Our target is the UPF0250 protein XCC3453 from Xanthomonas campestris pv. campestris.

Here is its sequence: MEISSDNPDHGFQFPGTFELSAMGTAERGLETELPRLLAATGVELLEESISWKHSSSGKYVSVRIGFRADTREQFDSAHQALREHPEVKWTL

And here is the nanobody we start from: EVQLVESGGGLVQPGRSLTLSCAASGFTVSDHAMGWYRQAPGKQRELVAAIFPDFTVYADSVKGRFTISRDNAKNSIYLQMNSLRPEDTALYYCAKFSPSGGSLGDESGAEYWGQGTQVTVSS

Folding the sequences together gives this model.
Amino acid sequence: MEISSDNPDHGFQFPGTFELSAMGTAERGLETELPRLLAATGVELLEESISWKHSSSGKYVSVRIGFRADTREQFDSAHQALREHPEVKWTL
Amino acid sequence: EVQLVESGGGLVQPGRSLTLSCAASGFTVSDHAMGWYRQAPGKQRELVAAIFPDFTVYADSVKGRFTISRDNAKNSIYLQMNSLRPEDTALYYCAKFSPSGGSLGDESGAEYWGQGTQVTVSS
């Protein structure tokens, strides 16, 4: 679900529902580790929104996680946690 | 030297289609992650679509309407834009992503950019 803002200076409105995707090396357990990592930052996971898909070659996995965040700081912390994981190469 | 050259922009009516091209030199497109970004007046540059050796991703706002593709023989990527809307009006940029990775949403993953090609959707 996408949350829109009425404020002309911002794109995000808090609290809100958001989604992050992380793409990284397959067969490293990212499918289970990344949701746990995201929850540890304090955001509320939307358990039904968690999904993953392997690339056609099987080399990469893309893990998609929906979550609720109360503040911009929570959102940024969640995104940064995914970015810093050594097996994660790209985030969206 | 890496170069990215976009073409195919123009003025089109709502509901029509347009194909953007990005010719690459200095590297082989099939080996790298690449993408299209757009920047509307007064807005930040945003990801439209990305293509990796074995998968693609799309912004929610274009999913189902835009298609990114690659032609290895021409060392080029393309963006097929169908069902164009006034909201798609923007300067469209081709980008080559860093092999080291990065965030696609805030441009930090891109290491080379083209000059941009203007797409204007207006009656």
């Amino acid at each position: 679900m996408e949350i829109s803002s009425d404020n002309p200076d911002h794109g995000f409105q808090f609290p809100g529902t958001f989604e992050l995707s992380a793409m990284g090396t397959a067969e490293r357990g990212l499918e289970t580790e990344l949701p746990r990592l995201l929850a540890a930052t304090g955001v509320e996971l939307l358990e039904e929104s968690i999904s993953w898909k392997h690339s056609s070659s099987g080399k990469y996995v893309s893990v998609r996680i929906g979550f609720r965040a109360d503040t911009r700081e929570q959102f940024d912390s969640a995104h940064q946690a995914l970015r810093e994981h050594p097996e994660v190469k790209w985030t969206l | 030297e890496v170069q990215l050259v976009e073409s195919g922009g123009g003025l089109v009516q709502p509901g029509r289609s347009l194909t953007l091209s990005c010719a690459a030199s200095g590297f082989t497109v099939s080996d790298h992650a690449m993408g299209w970004y757009r920047q509307a007046p007064g807005k930040q540059r945003e990801l439209v679509a990305a293509i990796f050796p074995d998968f693609t991703v799309y912004a929610d706002s274009v999913k189902g309407r835009f298609t990114i593709s690659r032609d290895n023989a021409k060392n080029s990527i393309y963006l097929q834009m169908n069902s164009l809307r006034p909201e798609d009006t923007a300067l469209y940029y081709c980008a080559k992503f860093s092999p080291s990775g990065g965030s696609l949403g805030d441009e930090s993953g891109a290491e080379y950019w083209g000059q941009g090609t203007q797409v204007t959707v207006s009656s």

Every structure and binding outcome that follows is a prediction from a modelled interface, not a measurement.

We begin with P99D+S100N+G101Y+G102K in CDR3, and this binder is predicted to underperform the starting design. Originally, the backbones of binder Pro99 and Gly102 hydrogen-bond to target Lys89, and Gly102 also to target Thr91, while Ser100 and Gly101 only graze the surface. The variant has no reliable placement, so we cannot blame any one substitution. The start remains our template, meaning the best design so far, on which each step builds.

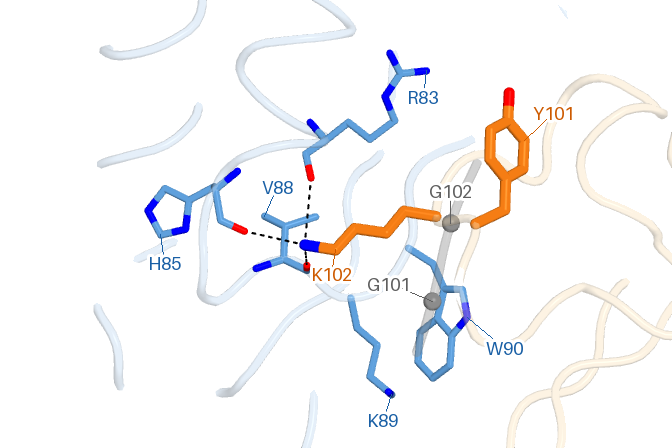
G102K and G101Y are shown near target Arg83, His85, Val88, Lys89 and Trp90, with old side chains gray, new ones orange and target residues blue. In every panel, a dashed line is a polar contact in that particular model; the discussion ignores those that don't recur across predictions.

Carrying G101Y alone, the modelled complex appears less stable than the template. Binder Gly101 lies lightly against target Arg83, Lys89 and Trp90, and with tyrosine the binding geometry becomes uncertain. Perhaps the loop has no room here for an aromatic ring.

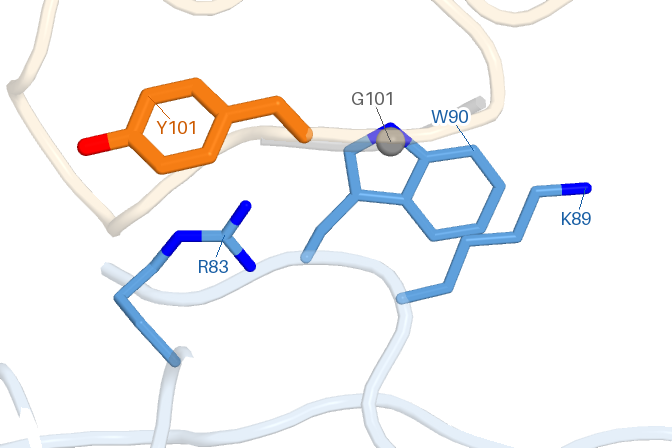
G101Y is laid onto the earlier design's pose, beside target Arg83, Lys89 and Trp90.

With F97V+G101L, we expect a weaker binder than the template. Both original CDR3 residues brush target Trp90, and again no dependable pose emerges. That fits a dislike of bulk at binder position 101, although losing the Phe97 ring could also matter.

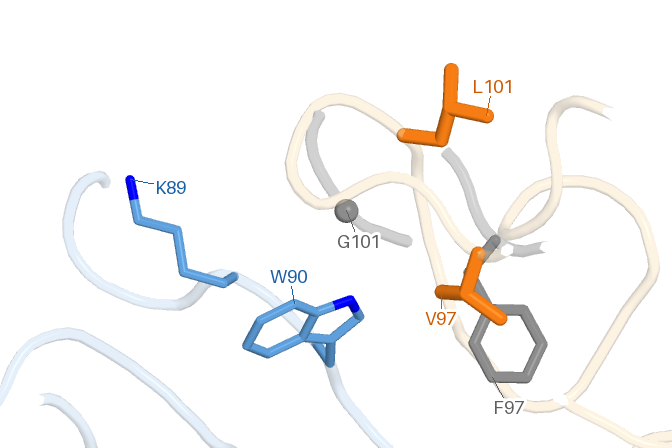
G101L and F97V are shown with target Lys89 and Trp90.

P53E, in the binder's CDR2, is predicted to favor binding. The proline has no lasting contact, whereas glutamate rests against target Ser55 and Tyr60 and hydrogen-bonds to target Ser57. A carboxylate is a good acceptor for a serine-rich loop, which plausibly explains the gain. The pose also shifts: binder Phe52 reaches target Tyr60, and binder Asp54 gives up its hydrogen bond to target Ser55 and rearranges those to Ser56. This becomes the template.

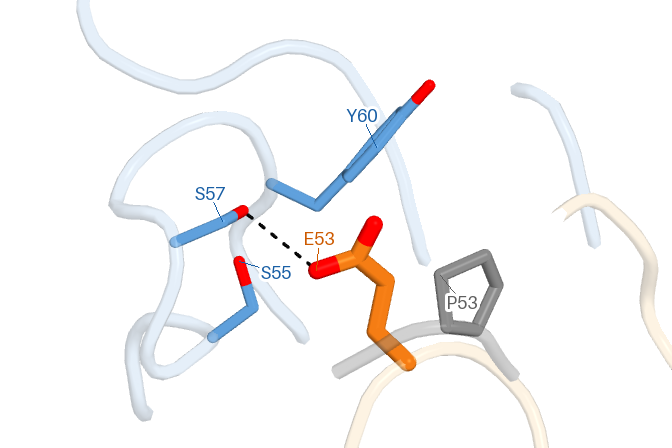
P53E is shown with target Ser55, Ser57 and Tyr60.

Adding D54H next door is expected to make binding far weaker. Binder Asp54 sits against target Ser55 and Ser56, hydrogen-bonding to both the side chain and backbone of the latter. With histidine, the binder cannot be placed with confidence. A larger, mostly neutral ring is probably a poor stand-in for that compact carboxylate, and we keep aspartate.

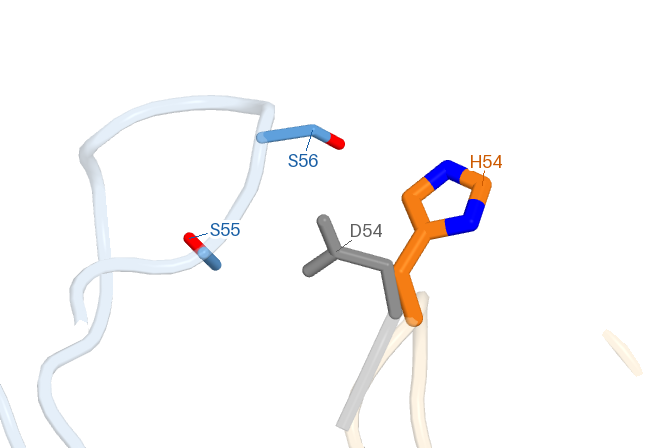
D54H is shown with target Ser55 and Ser56.

A quick look at F52I: it seems binding-neutral in the prediction. Binder Phe52 touches target Tyr60 and Trp90, and isoleucine keeps only Trp90. Binder Asp54 also loses a hydrogen bond to target Ser56, and binder Phe97 its packing with Trp90. A smaller hydrophobic residue apparently suffices, but the template stays.

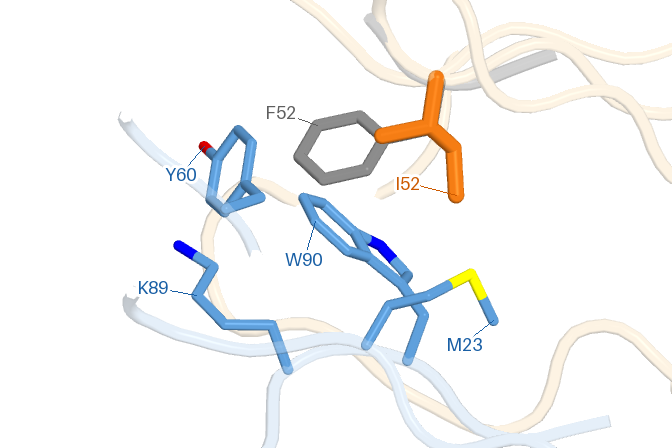
F52I is shown with target Met23, Tyr60, Lys89 and Trp90.

The binder with S103N+E107P, both in CDR3, is predicted to outbind the template. Binder Asn103 skims target His79, Arg83 and Thr91, as serine does, and now Leu92 too. Position 107 has no steady contact either way. The contacts don't explain the gain, and we cannot divide the credit, so both substitutions go forward.

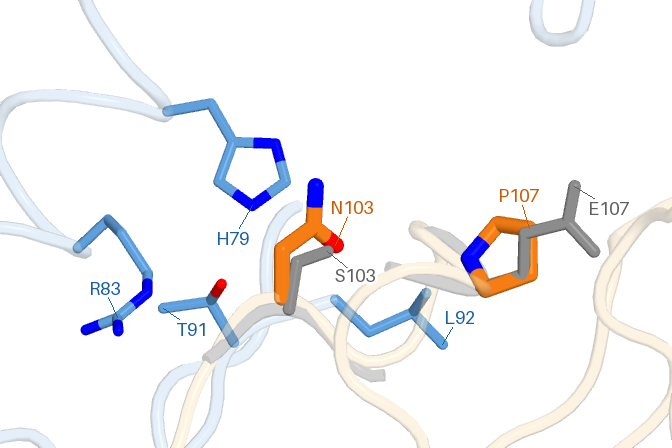
S103N and E107P are shown with target His79, Arg83, Thr91 and Leu92.

Carrying A33M in CDR1, the modelled complex appears about as stable as the template. Binder Ala33 already meets target Trp90, and the longer methionine reaches target Met23 as well. Binder Glu53 gains a hydrogen bond to target Ser55, and binder Asp54 a salt bridge and a backbone hydrogen bond with target Lys53. Extra contacts need not make a better design, and the template is unchanged.

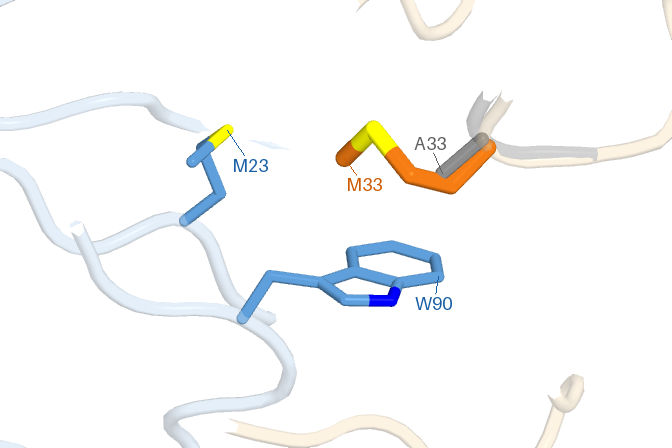
A33M is shown with target Met23 and Trp90.

With A33M+F52I+F55L+G102K, we expect a stronger binder than the template. Binder Met33 again spans target Met23 and Trp90, and Ile52 holds both target Tyr60 and Trp90. Binder Leu55 covers much the same patch as phenylalanine, around target Met23 and Tyr60, trading target His54 for Lys53. Binder Glu53 adds hydrogen bonds to target Ser55 and Ser56.

In CDR3, Lys102 keeps the backbone pairing with target Thr91, lies along target Arg83 and Lys89, and hydrogen-bonds to the backbones of target Arg83, His85 and Val88. Its amino group suits the carbonyls near a helix end, which may offset the backbone bonds that binder positions 99 and 102 lose to Lys89. A33M and F52I were each neutral alone, but nothing isolates the other substitutions. All four enter the template.

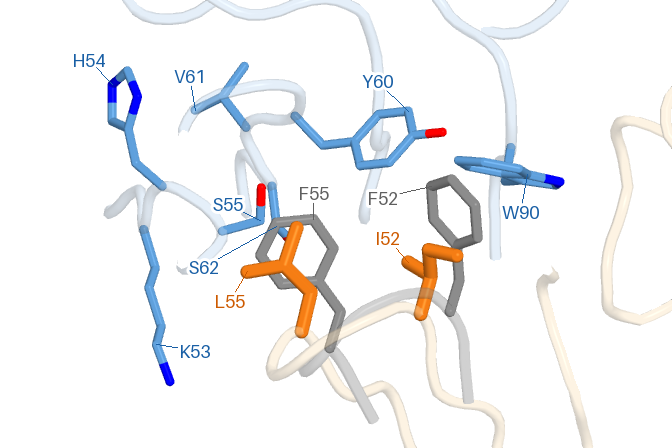
F55L and F52I are shown with target Lys53, His54, Ser55, Tyr60, Val61, Ser62 and Trp90.

G105A, in CDR3, has a neutral influence on predicted binding. Binder Gly105 grazes target Thr91 and Leu92, and alanine only Leu92. A methyl group seems tolerated at this edge without adding anything, so glycine stays.

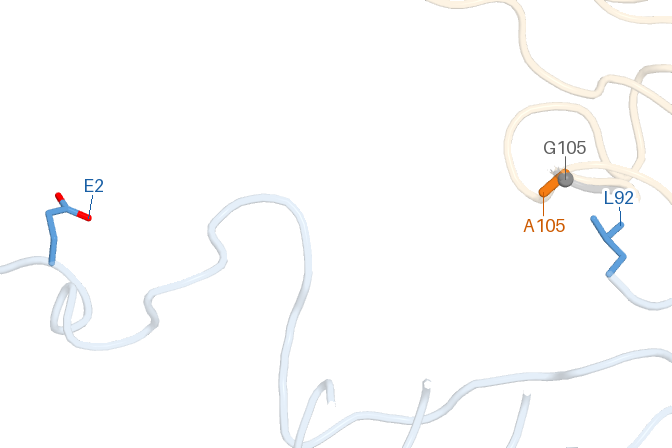
G105A is shown with target Glu2 and Leu92.

Adding E53T+V57L+L104I+G105K is expected to make binding far weaker. Binder Thr53 still touches target Tyr60 but loses all of glutamate's hydrogen bonds to target Ser55, Ser56 and Ser57, and binder Asp54 loses its backbone bond to target Lys53. The other changes look milder. Binder Leu57 keeps valine's contacts with target Met23 and Leu92, Ile104 keeps the backbone pairing with target Thr91 though not the packing, and Lys105 settles against Leu92. The lost serine network is the likeliest cause, though this step doesn't isolate it.

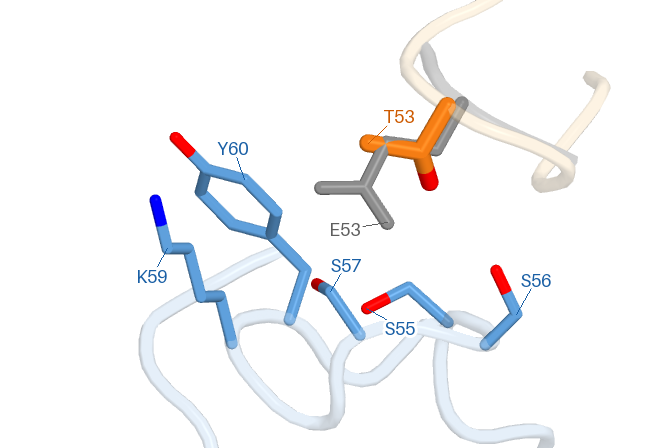
E53T is shown with target Ser55, Ser56, Ser57, Lys59 and Tyr60.

A quick look at G105R+D106R: it seems to hurt predicted binding. Where the original residues make little or no contact, binder Arg105 leans on target Pro8 and Leu92, and Arg106 brushes target Asn7 and Pro8. Meanwhile binder Ile52 comes off target Trp90. Two long, adjacent cations may disturb central packing for little return at the rim.

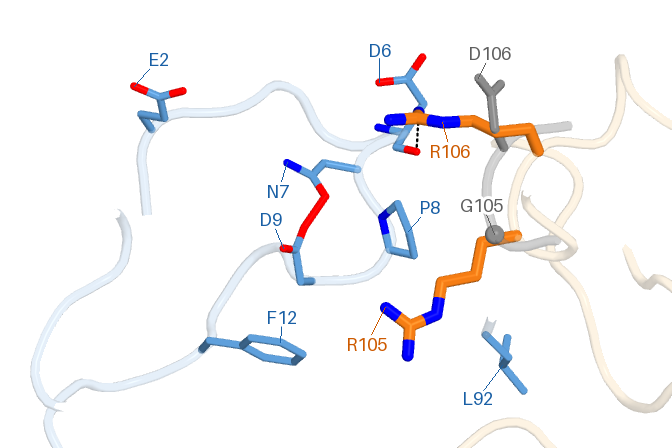
G105R and D106R are shown with target residues including Asn7, Pro8 and Leu92.

The binder with D54Y+G105Y is predicted to underperform the template by a wide margin. Binder Tyr54 touches target Ser56 but lacks aspartate's hydrogen bonds to target Lys53 and Ser56. Binder Glu53 now bonds to that serine through its backbone instead of its side chain, and binder Leu55 loses target Val61. In CDR3, Tyr105 gains packing with target Ile3 and Leu92. Together with D54H, this suggests that rings suit position 54 poorly, although Tyr105 may share the blame.

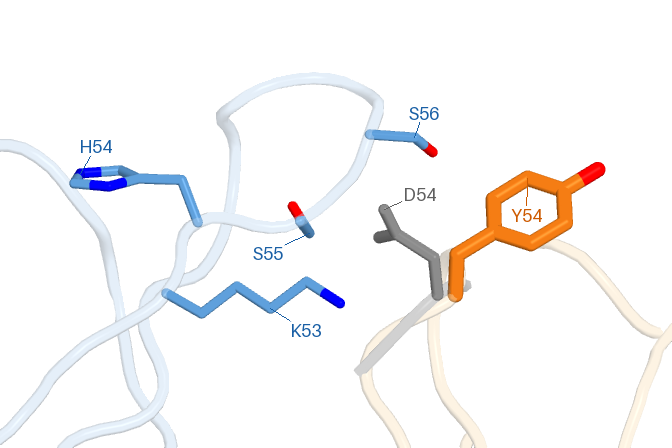
D54Y is shown with target Lys53, His54, Ser55 and Ser56.

Carrying G109A, the modelled complex appears as stable as the template. Neither residue makes a lasting target contact from this CDR3 position, which fits the lack of effect. We keep glycine.

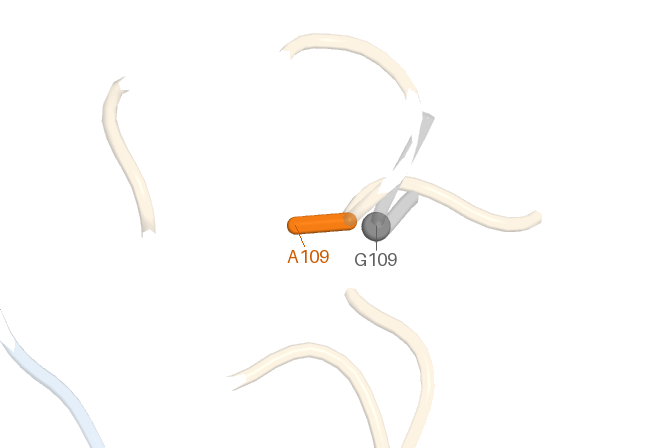
G109A is shown, with no target residue close enough to draw.

With M33L+L55I+T56A+G105A, we expect a weaker binder than the template. Binder Leu33 keeps target Trp90 but not Met23, Ile55 loses target Lys53, and Ala56 lacks the bond from threonine's backbone to target Arg64. Binder Ile52 also slips off Trp90. Ala105 just grazes target Leu92 and was neutral alone, so the small losses elsewhere probably add up.

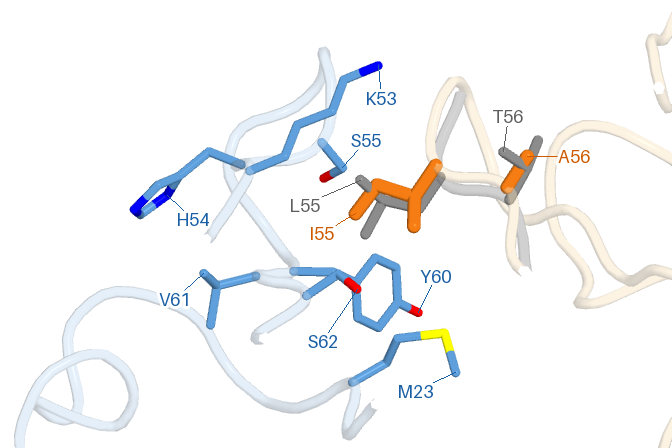
L55I and T56A are shown with target residues including Met23, Lys53 and Tyr60.

G101A, back in CDR3, has a neutral influence on predicted binding. Like glycine, alanine sits lightly against target Lys89 and Trp90, though binder Met33 loses target Met23. Glycine is retained but seems dispensable. The trouble with tyrosine and leucine, on an earlier template, may have been their size.

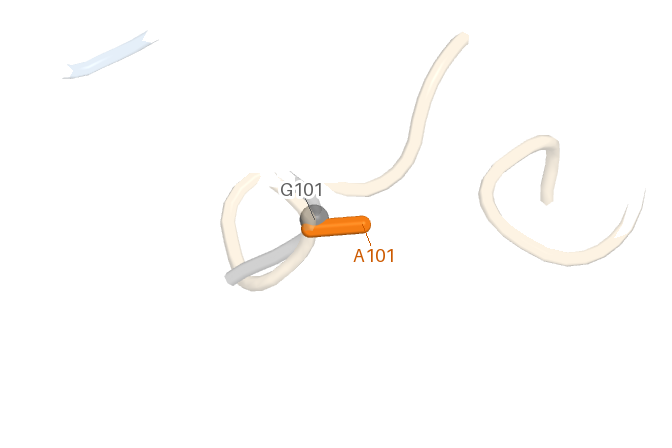
G101A is shown, with no target residue near enough to appear.

Adding E53H+D106P is expected to make binding far weaker. Binder His53 lies against target Lys59 and Tyr60, but of glutamate's hydrogen-bond partners it keeps only target Ser57. Binder Asp54 again loses its bond to target Lys53. Position 106 has no steady contact before or after, so suspicion falls on histidine, though proline could alter the shape of CDR3.

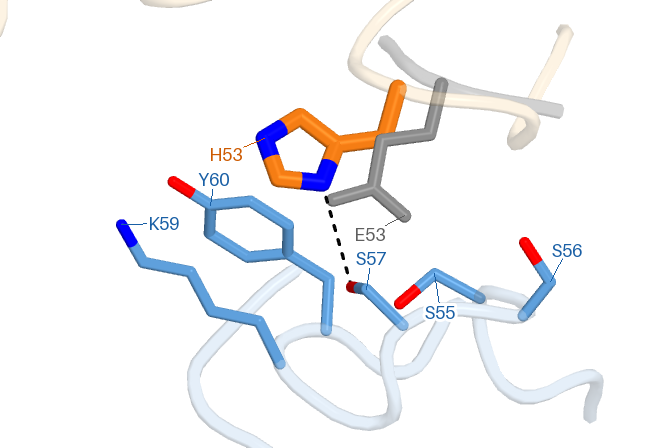
E53H is shown with target Ser55, Ser56, Ser57, Lys59 and Tyr60.

A quick look at I52F+E53D: it seems to hurt predicted binding badly. Binder Phe52 meets target Tyr60 and Trp90, just as isoleucine does. Binder Asp53 still hydrogen-bonds to target Ser55 and Ser57, but loses target Ser56, the loop backbone and Tyr60. Binder Asp54 exchanges its bond to target Lys53 for one to Ser56, and binder Gly101 gains a backbone bond to Trp90. Since the swap at 52 was neutral earlier, the likely lesson is reach: aspartate has glutamate's charge but is one methylene shorter.

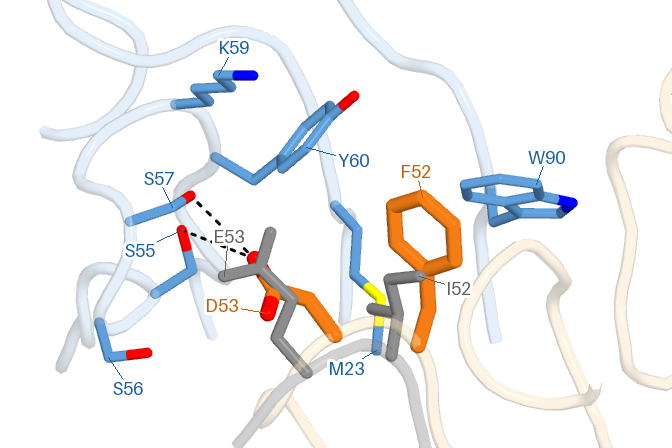
E53D and I52F are shown with target residues including Ser55, Ser56, Ser57, Tyr60 and Trp90.

Our best design, then, carries A33M+F52I+P53E+F55L+G102K+S103N+E107P. It is predicted to bind far better than the start, with a confidently modelled interface.

Here is its sequence: EVQLVESGGGLVQPGRSLTLSCAASGFTVSDHMMGWYRQAPGKQRELVAAIIEDLTVYADSVKGRFTISRDNAKNSIYLQMNSLRPEDTALYYCAKFSPSGKNLGDPSGAEYWGQGTQVTVSS

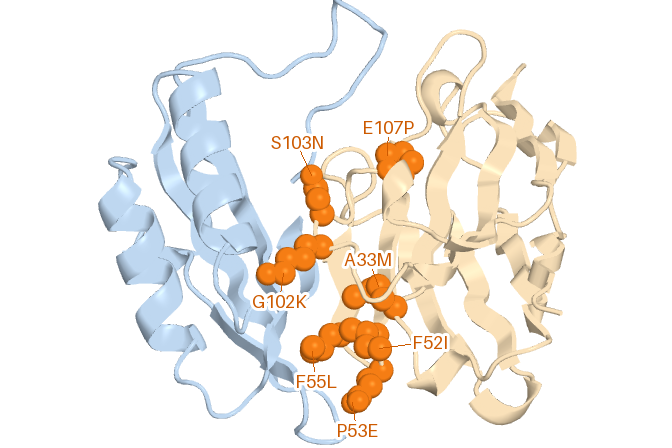
The whole final complex is shown with the target pale blue, the binder pale orange and side chains that differ from the start as orange spheres.

So what does this target want? At its loop from Ser55 to Ser57, the predictions favor glutamate at binder position 53, apparently for both reach and hydrogen bonding, and a compact aspartate at 54. Across target Met23, Tyr60, Trp90 and Leu92, they favor a hydrophobic surface, supplied by binder Met33, Leu47, Ile52, Leu55, Val57, Phe97 and Leu104. In the best model, binder Lys102 and Leu104 pair with the backbone of target Thr91, and the lysine reaches nearby carbonyls. Binder Thr56 and Lys63 add polar links to target Arg64 and Glu19, respectively. Binder Asn103 and Pro107 are favored as a pair, for reasons the contacts don't reveal.

The predictions argue against shortening Glu53, putting rings at binder positions 53 or 54, and adding bulk at 101. Large residues at 105 appear only in losing combinations, so they deserve caution too. And substitutions that look neutral alone, as at 33 and 52, can still belong to a combination the predictions favor.